A glutamate on a helix of the target, a DUF371 domain-containing protein from Methanobacteriales, forms the only salt bridge with the starting binder, a 118-residue nanobody. Every structure and binding outcome described here is a model's prediction, not a measurement.

Target sequence: MNFKIKAKGHKNVLSLHKSTFEITKDKDLSLSGDCIIGLDIDKCMLDFPKEFKEKLANDETIVTVKLKSPNAYDEIVGYGHHDLTLDHPTDIVCRKSDFICSRTLMIKSDKAAIDLNRDLIEDLANGESLDVEIILS

Starting nanobody: ELQLVESGGGLVQAGGSLTVSCAASGRPIPTFWMGWSRQAPGKERELVAVITRNGSTSYADTVKGRFTISRDNAKNTLYLQMNSLKPEDTAMYYCAALIMRGPPYLYWGQGTQVTVSG

In silico complex, binder last:
């Protein structure tokens, strides 16, 4: 079961946050937003099919996030959780911790923004496109 | 071991200009990301400028149009040209390098003080 999202880079993508990474519908980014790696996303949590939300809202679900830019890719693995609300209208956040709020897609992620492939982040800092695929197993 | 040493700080009048430098030693600077941060008394450290491996630059809104980051890889040196300085720019300025070997590391120098009077 998968879900695909298209995002855009931005000159201010730094990807230096130590505990999270984020994609958002917002179109602008300051240097203080160091968890945000993709902007102007075409789909958000409100667009998740009901079946997808039900699978994701389960403690045993493994979540794989695949990130692809023109010149690079990365893969991040985390877990679903039964308390995920999956209803945020603009933001999708992956967390190394087990913290849950309305923006949380997955917890216990094996990578945060600082851990992502810097060739991928350099593409995003040049304004290149980002393909996001969320895979549930 | 990578070492970062900042220099060029000092006292300057409001509206003036100053260049701070960061000499890297112990290892060649990899073509990874480098930047400048600042910390004013009683405030959190703020990232003000970044340069990527391919030379792309980004700036905090508070310094955009006034500050310019640059790098000389042959000299292993990072620069920050600061123009139109304001009293609010008074801070300790730190050089930073992001080194991606195994776990990512963010290295900091010891800082150089910039004081803007008037």

That glutamate is target E122, paired with binder R53 in CDR2. In the same loop, V50 rests on target L14 and S58 hydrogen-bonds to target N12. W33 in CDR1 covers target L14 and A125. In CDR3, L98 and M100 lean on target R118, and P104 on target I114. This design begins as the current lead, and all substitutions are in the binder.

Bearing W33→D/M100→R, the binder is predicted to bind less strongly. No reliable pose emerges, so the reasons are inferred. Aspartate cannot supply tryptophan's broad surface against target L14 and A125, and arginine brings a like charge to where methionine met target R118.

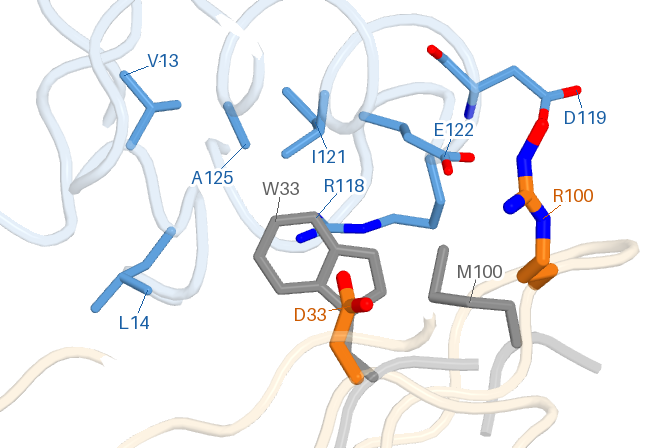
W33→D/M100→R near target L14, R118, E122 and A125, with old side chains gray, new ones orange and target residues blue. Each close-up shows one of several predicted models, with close polar atoms joined by dashes; the discussion ignores those that don't recur across predictions.

All told, the S56→D/P104→A variant is expected to bind more weakly. Binder S56 in CDR2 has no lasting contact to lose, while P104 gives up the ring that meets target I114. The variant's placement is uncertain, and neither substitution can be singled out.

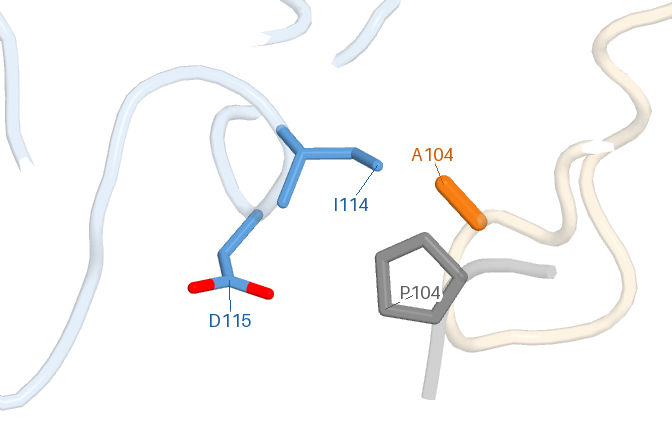
P104→A beside target I114 and D115.

After N54→H/L98→E, the binder shows a loss in predicted affinity. N54 in CDR2 only grazes target E122 and N126, whereas L98 lies against target R118. Glutamate might in principle pair with that arginine, but the model offers no dependable arrangement to support the idea.

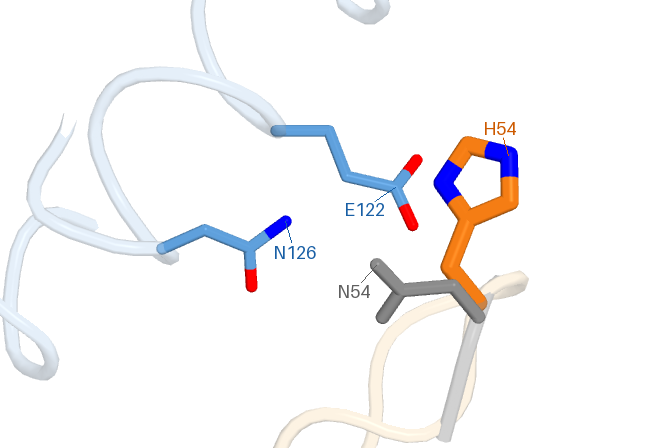
N54→H near target E122 and N126, with the variant laid onto the earlier pose.

Assuming the binder acquires N54→Y alone, the modelled complex is less stable. Its geometry is unresolved, though a large ring may fit poorly where asparagine skims target E122 and N126. The starting design remains the current lead.

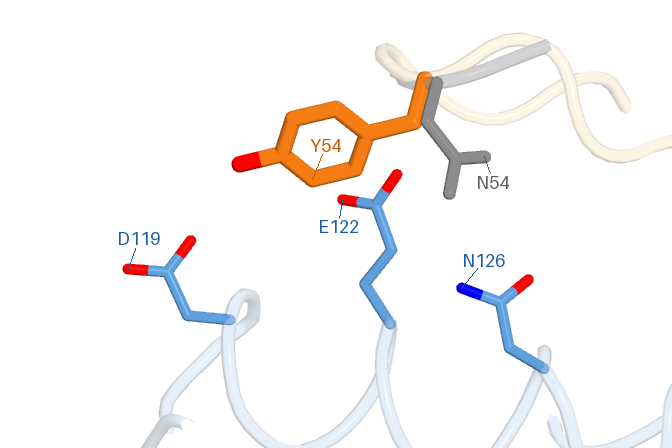
N54→Y near target D119, E122 and N126, with the variant laid onto the earlier pose.

From what the model says, T52→K/P104→A likely enhances binding greatly. T52 in CDR2 makes no consistent contact, but lysine reaches across to hydrogen-bond with the backbone of target K11 and A125 and to lie against A125. Its long chain and terminal amine suit backbone carbonyls beyond threonine's reach. A104 only brushes target I114 and R118, loosening proline's contact with I114. The contacts point to lysine as the source of the gain, although it is not tested alone. Both substitutions enter the current lead.

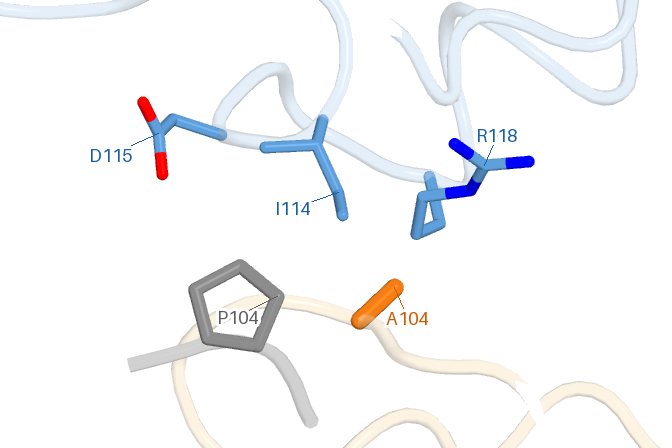
P104→A with target I114, D115 and R118.

Judged against the current lead, R53→L/L106→D confers sharply diminished predicted binding. Leucine cannot keep the salt bridge to target E122, and binder W33 also stops resting on that glutamate. In CDR3, aspartate hardly reaches target L16, against which L106 sat. A charge pair and a hydrophobic contact go together, and either could matter.

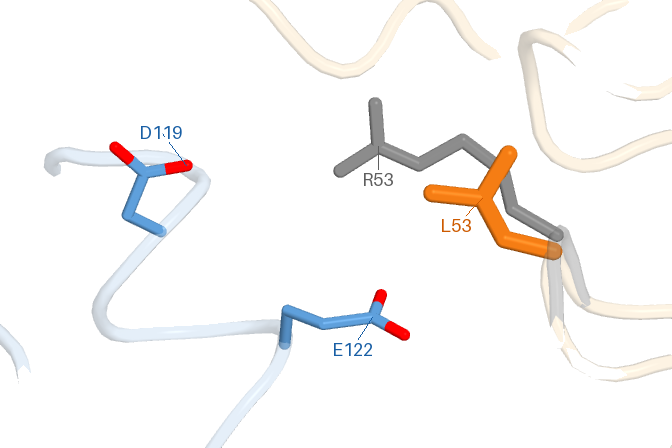
R53→L beside target D119 and E122.

Bearing W33→N/L98→E, the binder is predicted to bind far less strongly. In the current lead, W33 spans target L14, E122 and A125 and hydrogen-bonds to E122, while L98 meets target L16. Asparagine keeps only the hydrogen bond, and glutamate finds no steady partner. The pose shifts, and new contacts elsewhere do not compensate. Polar side chains seem poor replacements against these two target leucines.

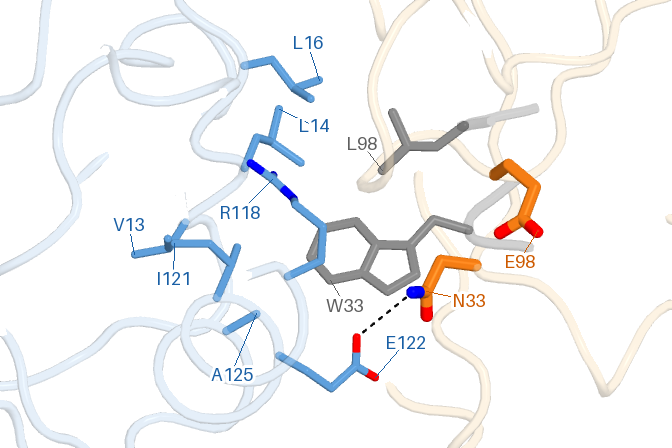
W33→N/L98→E among target L14, L16, R118, E122 and A125.

All told, the R53→V/S58→W variant binds much more weakly in the model, which cannot place it with confidence. Valine has no charge to offer target E122. Binder S58 hydrogen-bonds to target N12 and the K11 backbone while touching L31, a snug setting that tryptophan probably overfills.

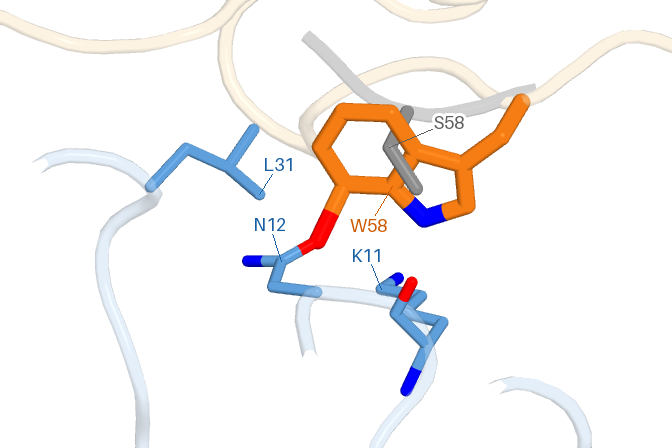
S58→W beside target K11, N12 and L31.

After S56→I/P103→T, the binder shows approximate parity in computed affinity with the current lead. Isoleucine grazes target N126, where serine had no regular contact. In CDR3, threonine replaces proline's light touch on target I114 and D115 with a hydrogen bond to D115. That bond brings no evident net gain, perhaps because water serves the aspartate equally well. Neither substitution is kept.

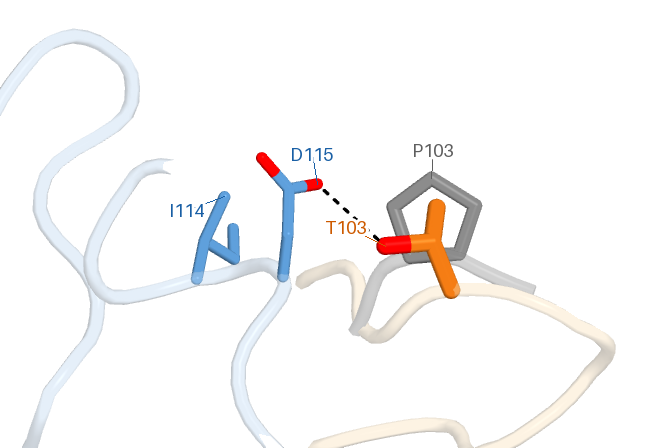
P103→T beside target I114 and D115.

Assuming the binder acquires N54→L/S58→M, the complex is expected to be much less stable. In the current lead, N54 hydrogen-bonds to target N126, and S58 to target K11 and N12. There is no trustworthy pose to inspect, but nonpolar side chains would presumably forfeit these bonds.

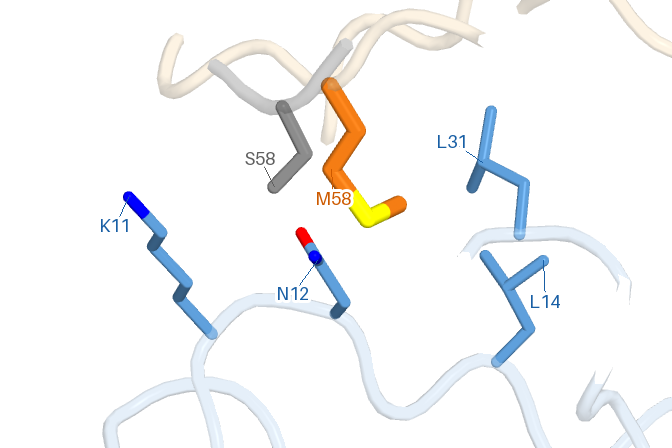
S58→M among target K11, N12, L14 and L31.

From what the model says, K52→R/R53→H likely diminishes binding severely. Arginine retains lysine's bond to the target K11 backbone and still lies on A125, but loses the bond to A125. Histidine drops the salt bridge to target E122. Binder W33 and N54 also lose their hydrogen bonds, suggesting that these neighbouring contacts depend on one another.

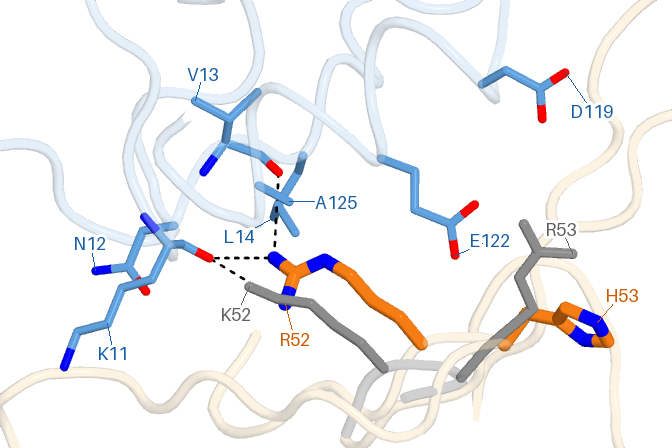
K52→R/R53→H with target K11, N12, E122 and A125.

Judged against the current lead, W33→Y confers greatly reduced binding in the prediction. Tyrosine holds none of tryptophan's contacts with target L14, E122 and A125. This variant isolates the position and shows that being aromatic is not enough. The larger indole probably supplies both the necessary surface and a well-placed NH for target E122.

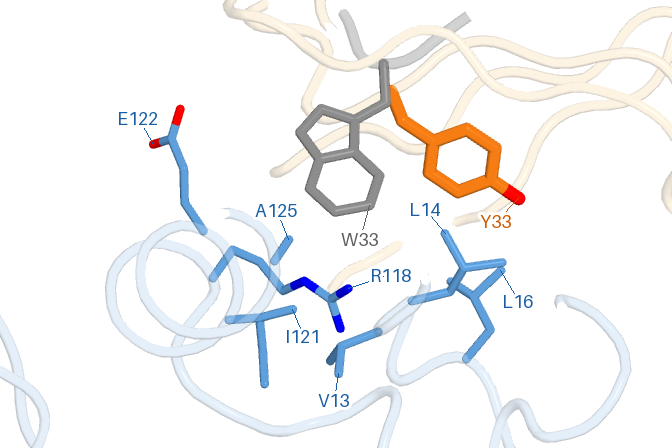
W33→Y among target L14, I121, E122 and A125.

Bearing R53→H/P103→K, the binder is computed to bind far less strongly. Histidine only skims target E122, and lysine loses proline's faint contact with target I114 and D115. The hydrogen bonds from binder W33 and N54 disappear again. Every variant lacking R53 fares much worse, which implicates the salt bridge, although each carries a second substitution.

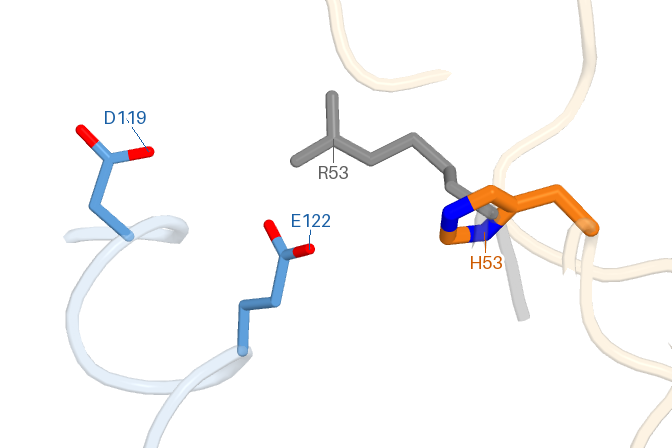
R53→H beside target D119 and E122.

All told, the A104→F variant is predicted to bind more weakly. Alanine lightly touches target I114 and R118, whereas phenylalanine makes no sustained contact. The ring apparently finds no pocket, though so small a change in contacts does not fully explain the loss.

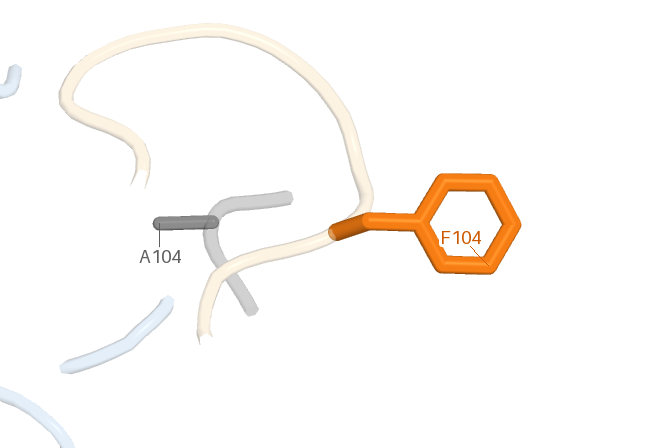
A104→F, with the old binder laid onto the new pose and no target residue close enough to draw.

After M100→A, the binder shows a gain in predicted affinity. Alanine still rests on target R118, as methionine did. Elsewhere, binder A104 gains a backbone-to-backbone hydrogen bond with target I114, and binder framework residue L47 settles on target L14. Trimming the side chain may let CDR3 seat more closely. This variant becomes the current lead.

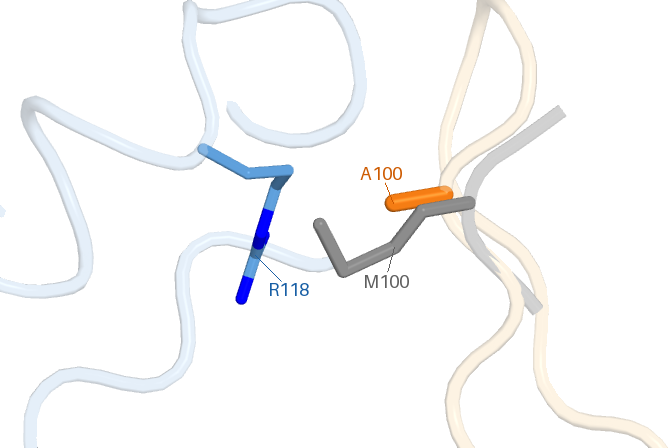
M100→A beside target R118.

Assuming the binder acquires R101→S/P103→R, the modelled complex is more stable. R101 in CDR3 has no steady partner, while serine brushes target R118 and D119. At position 103, arginine trades proline's slight contact with target I114 and D115 for one with R118. Between them, binder G102 gains a backbone-to-backbone hydrogen bond with target R118, and binder L47 and S58 close onto target L31. The bond from A104 to target I114 and the contact of L106 with target L16 are lost. The benefit may come from a reseated loop, and it cannot be assigned to either substitution. Both are kept.

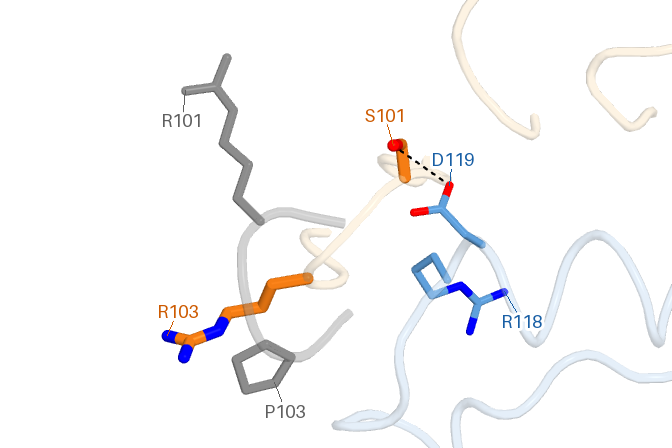
R101→S/P103→R near target R118 and D119, with the old binder laid onto the new pose.

The best design overall carries T52→K/M100→A/R101→S/P103→R/P104→A. It is predicted to bind far better than the start, with a confidently modelled interface.

Final nanobody: ELQLVESGGGLVQAGGSLTVSCAASGRPIPTFWMGWSRQAPGKERELVAVIKRNGSTSYADTVKGRFTISRDNAKNTLYLQMNSLKPEDTAMYYCAALIASGRAYLYWGQGTQVTVSG

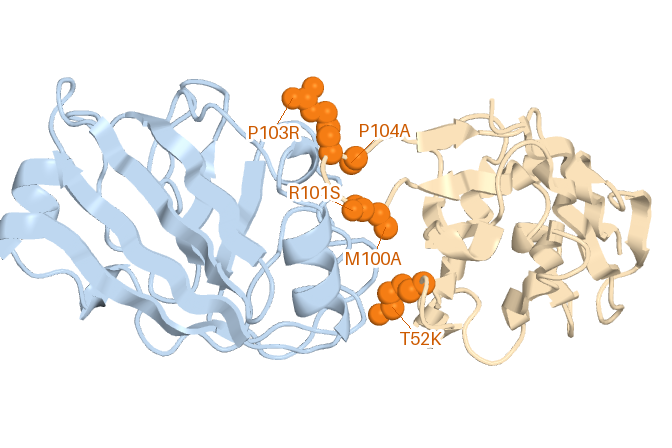
The whole final complex, with the target pale blue, the binder pale orange and side chains that differ from the start as orange spheres.

The predictions favor a binder that grips the target helix around E122 and A125 together with the neighbouring loop from K11 to L16. They call for tryptophan at binder position 33 to cover target L14 and A125 and bond to E122, lysine at 52 to bridge the target K11 and A125 backbones, and arginine at 53 to pair with target E122. Small polar side chains, N54 and S58, suit target N126 and N12, while binder L47 and L98 match target leucines 14, 31 and 16. Most of these preferences are inferred from paired substitutions or from contacts alone.

In CDR3, the predictions favor alanine at 100 and 104, in a loop whose backbone can bond to target R118. They disfavor replacing W33 or R53 even with related residues, adding bulk at 54, 58 or 104, and putting acids in place of the leucines at 98 and 106.